Client: Which surface of this DUF1064 domain-containing protein does my two-helix minibinder cover?

Target: MRSKFRNKKVELDGHKFDSQAEAKHYWFTLKPQVEAGEITQLELQPRIRCEINGYKICDYLADFRYIDKNTDGRNGAKGCTVIEDVKGYKTDVYRLKKKLVEALYLGSKIVEISPTQYRLMTLPEK

Starting binder: MSEEEKEELEEERWELYVVLYIFVRRLVKALKEAGGGNSKFSKILERIFNIIMMSVYYFLEILVSQ

Folding the sequences together gives this model.
């Protein structure tokens, strides 16, 4: 099965992205917030383990994870962990995993990013 | 223009973009709070914010490239 994004490989700041939309989101939206100190601990392609009572249920594979210093978590903690996915289509498995992560990690939230918002933007050449 | 000059201009453009991004982002946050947490209003503001920041990025590219 060929990747939908095989016709253009994107690498920025030493990181390889699976799609133009993921790379554009990093470059135009996340990177300026990291550089200004608005978000911290940015991770690319994190694997989030979901366990109940010591038993592994699944892994949730996200596009980005970071701490947003200006948003409180659902547990009342200062600084919300934000998990982001650049998604055009959502399966039932994805929806179940999302609910599981949100129930297990009350200090976090999952934000879904539409790839269409970046359609007209151009990444820098390098 | 030399490659060094191009890199300096791109750094300047990027620094301006970051400053403007954070400034406008904070204004949008304040407007969302003034709207009392209305989810439809907040989504509209995020859409407008993205359009503004795309326009800012391209405008700065034109200015720096001259």
């Amino acid at each position: 099965m060929r990747s939908k994004f095989r016709n253009k490989k994107v690498e920025l700041d030493g990181h390889k992205f699976d799609s133009q939309a993921e790379a554009k989101h990093y470059w135009f939206t996340l990177k300026p917030q990291v550089e200004a100190g608005e978000i911290t601990q940015l991770e690319l392609q994190p694997r989030i383990r979901c366990e109940i009572n010591g038993y592994k249920i699944c892994d949730y594979l996200a596009d980005f994870r970071y701490i947003d210093k200006n948003t409180d978590g659902r547990n009342g903690a200062k600084g919300c962990t934000v998990i982001e996915d650049v998604k055009g289509y959502k399966t039932d498995v994805y929806r179940l995993k999302k609910k599981l992560v949100e129930a297990l990690y009350l200090g976090s939230k999952i934000v879904e990013i539409s790839p269409t918002q970046y359609r007209l933007m151009t990444l820098p050449e390098k | 223009m030399s490659e060094e000059e191009k890199e300096e201009l791109e750094e300047e453009r990027w620094e301006l973009y970051v400053v403007l991004y954070i400034f406008v982002r904070r204004l949008v946050k304040a407007l969302k709070e003034a709207g009392g947490g209305n989810s439809k209003f907040s989504k509209i503001l995020e859409r407008i914010f993205n359009i503004i920041m795309m326009s800012v990025y391209y405008f700065l590219e034109i200015l720096v490239s001259q």

Consultant: The site combines a helical stretch, around target residues 27 to 36, with neighboring loops, including one near the C-terminus. Every structure and binding outcome here is a computed prediction, with no assay measurement behind it.

Client: The first mutant changes the binder's first helix with W14Y and I22V. What do the old residues touch?

Consultant: Nothing can be assigned, as the starting binder has no reliable placement. The mutant ranks far better and becomes the running best. Y14 rests against the target's W27 and hydrogen-bonds to its backbone, while V22 meets the target's A36. The new hydroxyl and the smaller valine may both help the helix settle, but their effects cannot be separated.

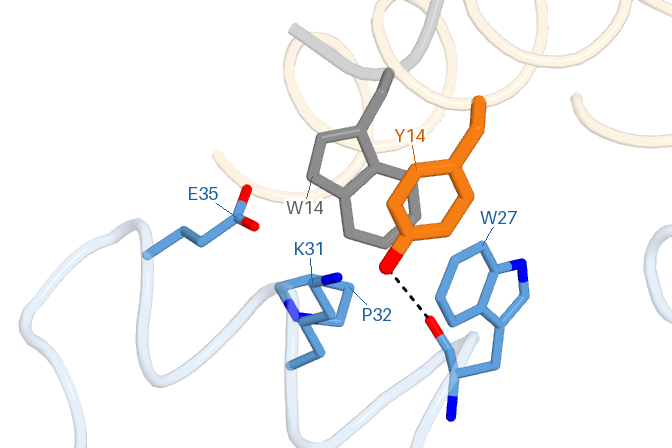
W14Y near target W27, K31, P32 and E35, with the old side chain gray, the new one orange and target residues blue. Only one of the repeated predictions is pictured each time, with dashes for its possible hydrogen bonds; the text counts only contacts that most of the models share.

Client: What if that tyrosine, with its hold on the target's W27, becomes leucine in Y14L?

Consultant: The calculation strongly disfavors it, and no dependable pose remains. Leucine is hydrophobic but has neither a flat ring nor a hydroxyl, so this spot probably needs more than a greasy side chain. Y14 stays.

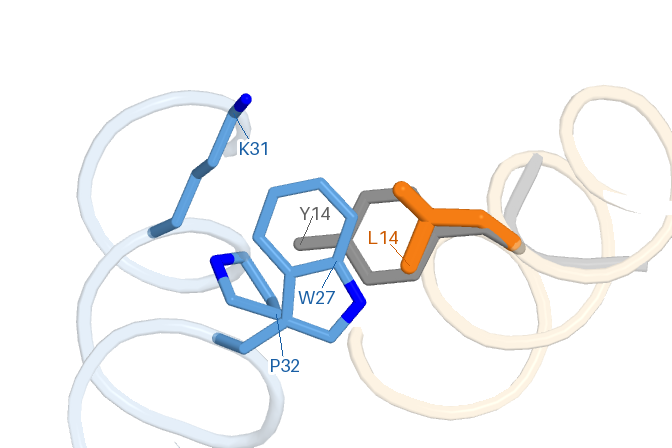
Y14L overlaid on the earlier pose, beside target W27, K31 and P32.

Client: On the second helix, Y57 lies against the target's F28 and M121 and hydrogen-bonds to the T122 backbone. How does Y57W fare?

Consultant: It outperforms the running best in silico and is carried forward. Tryptophan keeps the same partners and the backbone bond, so the contacts alone don't explain the gain. Its larger ring may cover the hydrophobic patch more fully.

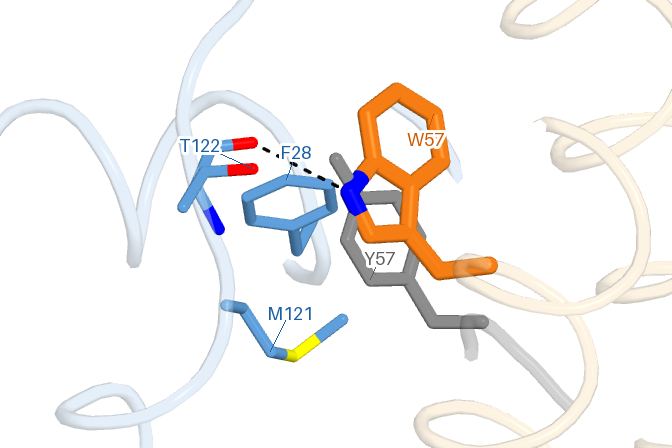
Y57W with target F28, M121 and T122.

Client: What about Y21E with R25K, both on the first helix?

Consultant: Y21 touches the target's P32 and Q33, hydrogen-bonding to the latter, and R25 forms a salt bridge with the target's E38. The mutant ranks far worse, cannot be placed reliably, and is dropped. A carboxylate may be unwelcome beside proline, or lysine may pair less well than arginine.

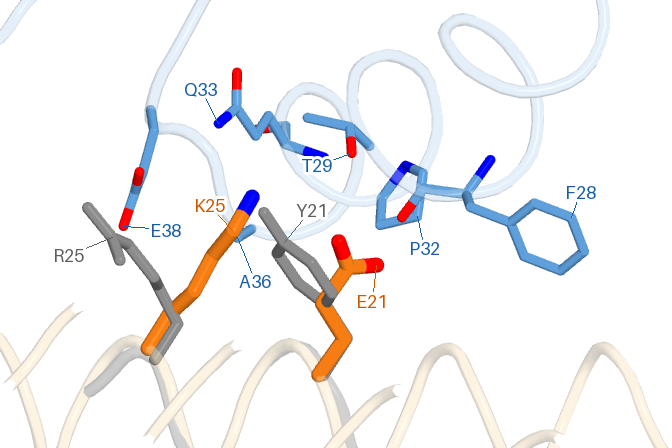
Y21E and R25K overlaid on the earlier pose, near target P32, Q33 and E38.

Client: And Y21S alone, replacing that same ring against the target's P32 and Q33?

Consultant: Predicted binding is essentially unchanged, and the running best keeps Y21. Serine only grazes P32, and the binder's W57 loses its bond to the target's T122 backbone. The ring at 21 and its bond to Q33 therefore seem dispensable.

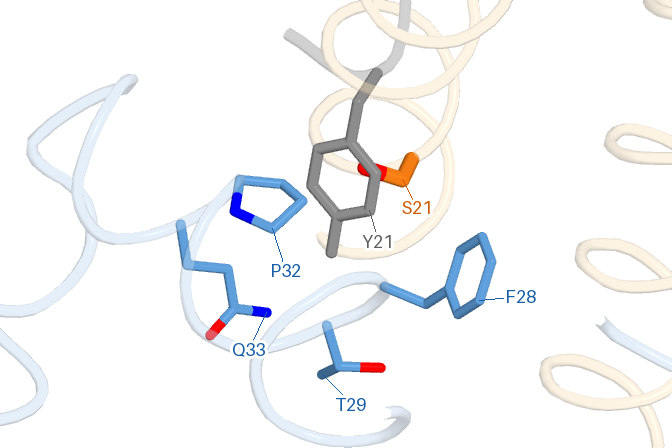
Y21S with target F28, T29, P32 and Q33.

Client: How about Y21Q, R25E, M53K and Y58F together?

Consultant: Y21 and R25 engage the target's P32, Q33 and E38 as before. On the second helix, M53 brushes the target's M121, while Y58 contacts L120 and M121 and hydrogen-bonds to the L120 backbone. The set is predicted to impair binding severely and is discarded, with no trustworthy pose. R25E would face E38 with a like charge, and Y58F removes a hydroxyl, but no single change can be blamed.

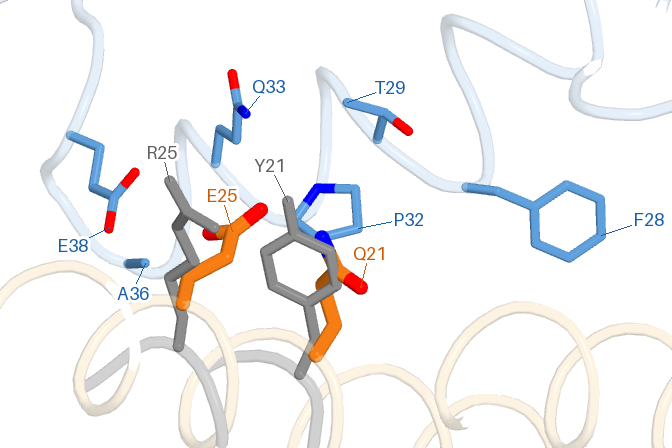
Y21Q and R25E overlaid on the earlier pose, near target P32, Q33 and E38.

Client: Y14 now leans on the target's K31 as well as bonding to W27, and V18 touches the target's P32 and E35. What do Y14F and V18I do?

Consultant: They underperform in silico and are not kept. F14 still meets W27 and K31, and I18 keeps valine's partners, but the backbone hydrogen bond is gone. The missing hydroxyl is a plausible cause, though extra bulk at 18 could contribute.

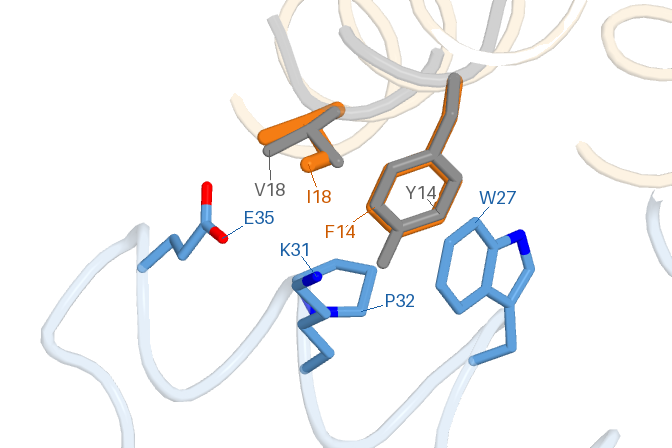
Y14F and V18I with target W27, K31, P32 and E35.

Client: Suppose V18R is paired with W57N?

Consultant: V18 sits by the target's P32 and E35, and W57 covers F28 and M121 while bonding to the T122 backbone. This pair is heavily disfavored by the calculation, which finds no convincing placement, so both old residues stay. Arginine may crowd position 18, and asparagine would likely leave much of the hydrophobic patch uncovered.

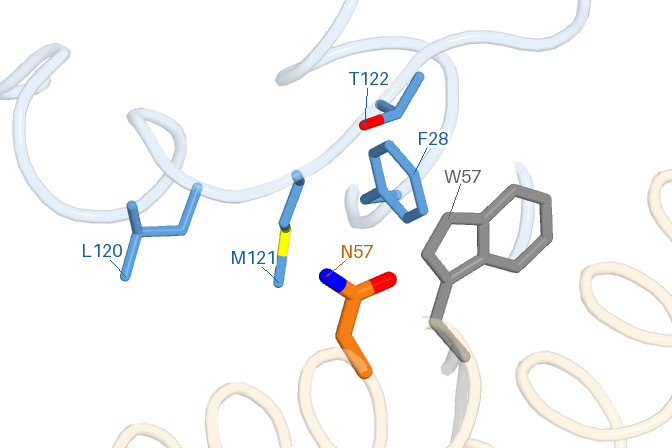
W57N with target F28, L120, M121 and T122.

Client: Where does Y21N land, given the tyrosine's contacts with the target's P32 and Q33?

Consultant: It ranks worse and is set aside. Yet N21 touches P32 and hydrogen-bonds to both Q33 and the F28 backbone. The binder's R25 also reaches the target's Q33, and its K29 pairs with the target's D68. W57 loses its T122 bond, but that also happens with serine at no apparent cost, so the contacts don't explain the decline.

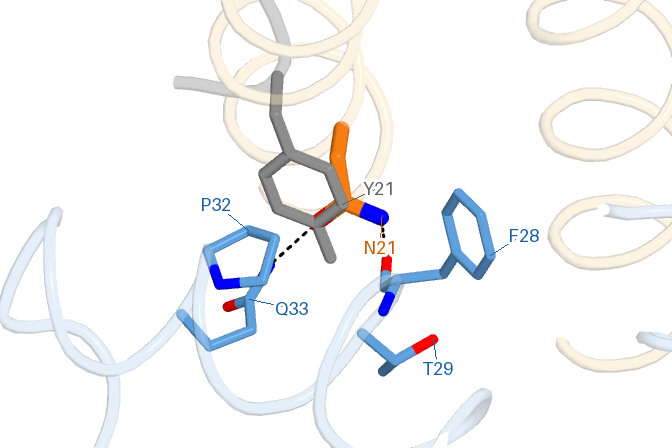
Y21N with target F28, T29, P32 and Q33.

Client: What happens with Y14R and Y17Q?

Consultant: Y14 holds the target's W27 and K31. Y17, a turn along the helix, lies against the target's F28 and M121 and hydrogen-bonds to the F28 backbone. Predicted binding is sharply impaired, the pose becomes uncertain, and both tyrosines stay. Flexible polar chains are probably poor substitutes for rings against W27 and F28.

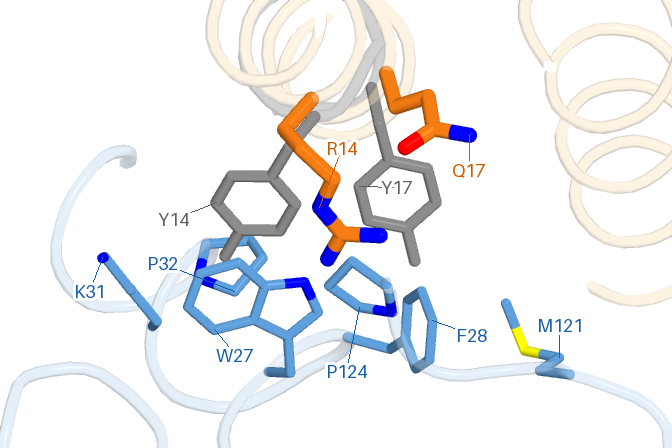
Y14R and Y17Q overlaid on the earlier pose, near target W27, F28, K31 and M121.

Client: And Y14F with Y58V, where the tyrosines bond to the target's backbone at W27 and L120, respectively?

Consultant: That mutant ranks worse and is not adopted. F14 touches the target's W27, K31 and P32 without a hydrogen bond, and V58 has no lasting contact with the target. Valine is probably too short to reach L120 and M121. Both mutants with F14 fall behind, which suggests the hydroxyl matters, though neither isolates it.

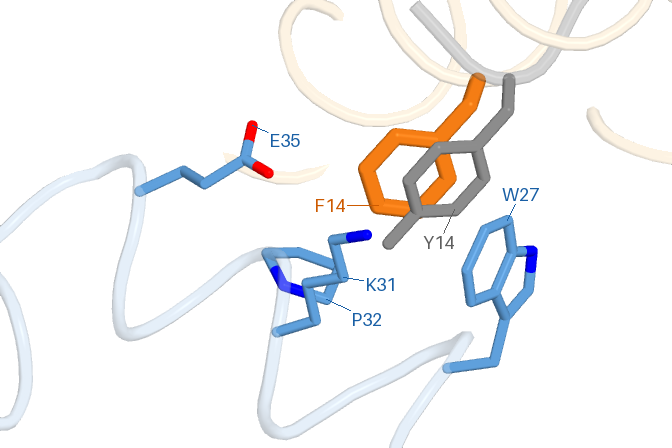
Y14F with target W27, K31, P32 and E35.

Client: How do Y14W, Y17N, R25N and Y58I do as a group?

Consultant: The three tyrosines bond to the target's backbone at W27, F28 and L120, and R25 pairs with its E38. The group underperforms badly in silico, has no credible pose, and is dropped. Disturbing so many anchors at once likely leaves too little to orient the helices.

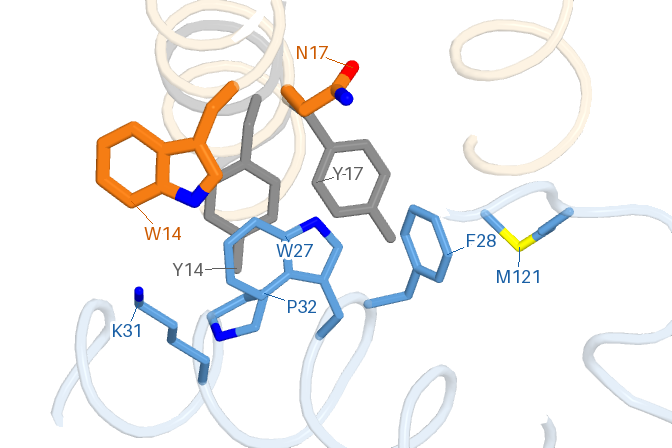
Y14W and Y17N overlaid on the earlier pose, near target W27, F28, K31 and M121.

Client: What about Y14W, Y21W, K29Y and M53W?

Consultant: Y14 engages the target's W27 and K31, and Y21 its P32 and Q33. The binder's K29 only skims the target's E38 and N70, as M53 does M121. The calculation strongly disfavors this mutant and cannot settle on a placement, so the running best stands. The larger rings may crowd the interface. Every design with W14 lacks a reliable pose, although other differences always accompany it.

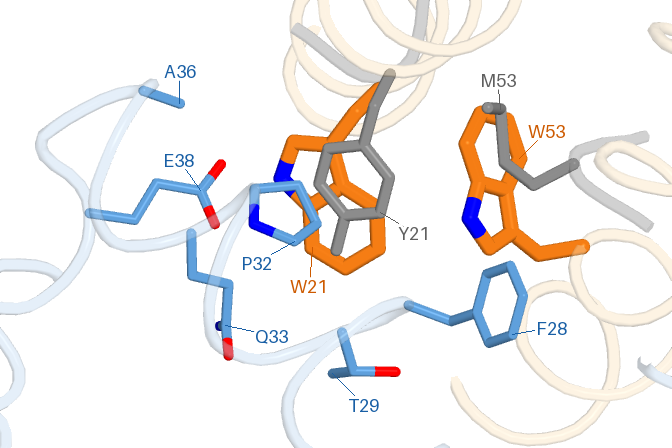
Y21W and M53W, with target T29, P32, Q33 and E38 among the residues drawn.

Client: What comes of V18A, K29R, K32E and N50F?

Consultant: V18 meets the target's P32 and E35, and K29 lightly touches its E38 and N70. The binder's K32 and N50 have no persistent partners. The combination is predicted to improve binding and becomes the running best.

A18 keeps only P32, R29 forms a salt bridge with E38 and rests on N70, and E32 stays clear of the target. On the second helix, F50 settles against the target's Q117, Y118 and M121. The binder's Y58 gains hydrogen bonds to the target's T122, while Y21 loses its bond to Q33. The new ring and salt bridge are plausible contributors, but neither is tested alone.

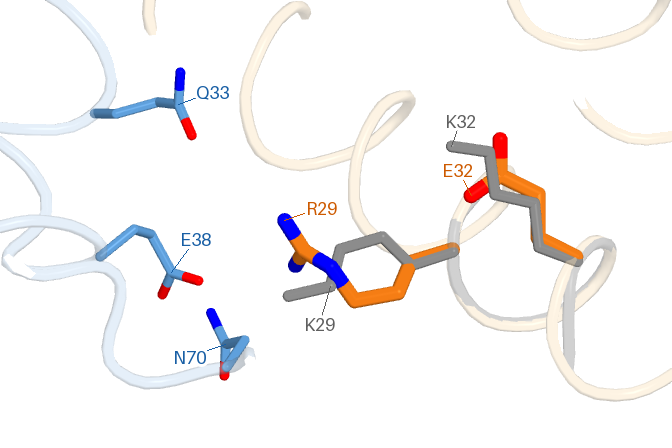
K29R and K32E near target Q33, E38 and N70, with the old binder overlaid on the new pose.

Client: On the second helix, S42 makes no regular target contact, and M54 lies against the target's L120 and M121. What about S42A with M54Q?

Consultant: It ranks about level, so the running best is retained. A42 remains out of contact, and Q54 keeps only M121. The binder's W57 and Y58 lose their bonds to the target's T122 backbone, and Y58 leaves M121. Meanwhile, the binder's Y17 picks up M121 and its R29 pairs with the target's D68, which may offset those losses.

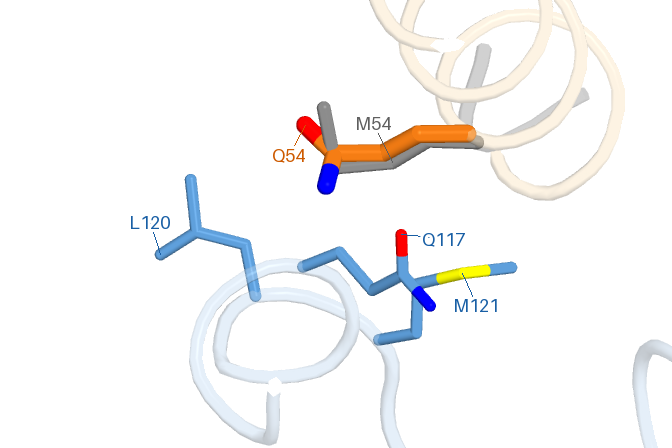
M54Q with target Q117, L120 and M121.

Client: And Y17E, A18S, Y21E and V22F?

Consultant: Y17 bonds to and rests on the target's F28. A18 touches the target's P32, Y21 spans its T29, P32 and Q33, and V22 meets its A36. The mutant ranks far worse, with no dependable pose, and is discarded. Two carboxylates on a largely nonpolar face could be costly, as could a ring where valine fits.

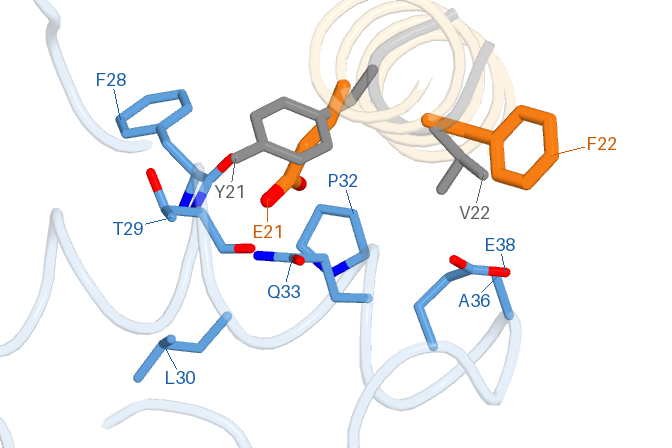
Y17E and the accompanying changes are represented here by Y21E and V22F, overlaid on the earlier pose near target T29, P32, Q33 and A36.

Client: Which design comes out on top overall?

Consultant: The one carrying W14Y, V18A, I22V, K29R, K32E, N50F and Y57W. It ranks far better than the start and has a confidently predicted interface.

Its sequence: MSEEEKEELEEERYELYAVLYVFVRRLVRALEEAGGGNSKFSKILERIFFIIMMSVWYFLEILVSQ

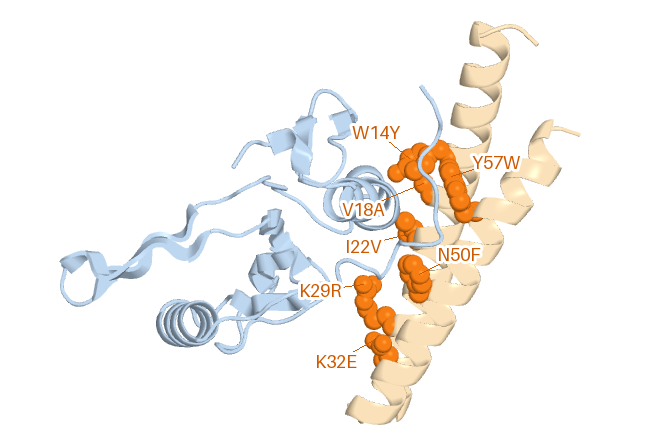
The whole final complex, with the target pale blue, the binder pale orange and side chains that differ from the start as orange spheres.

Client: So what does this target want from a binder?

Consultant: The predictions favor aromatic side chains that cover nonpolar surface while hydrogen-bonding to the target's backbone. That means tyrosine at binder position 14 for W27, tyrosine at 17 for F28, tryptophan at 57 for F28, M121 and T122, and tyrosine at 58 for L120 and T122. Evidence is most direct at 14 and 57, where single changes are compared.

The best design also sets small nonpolar residues at 18 and 22 against the target's P32 and A36, and phenylalanine at 50 against Q117, Y118 and M121. Its arginines at 26 and 29 pair with the target's E38. Binder positions 21 and 54 appear more forgiving, accepting serine and glutamine respectively, although asparagine at 21 is disfavored.

The predictions argue against leucine at 14. Less certainly, since these changes come in groups, they argue against losing the hydroxyl at 14, replacing the rings at 17, 57 or 58 with polar or aliphatic side chains, adding bulk at 18 or 22, and placing acids at 17, 21 or 25.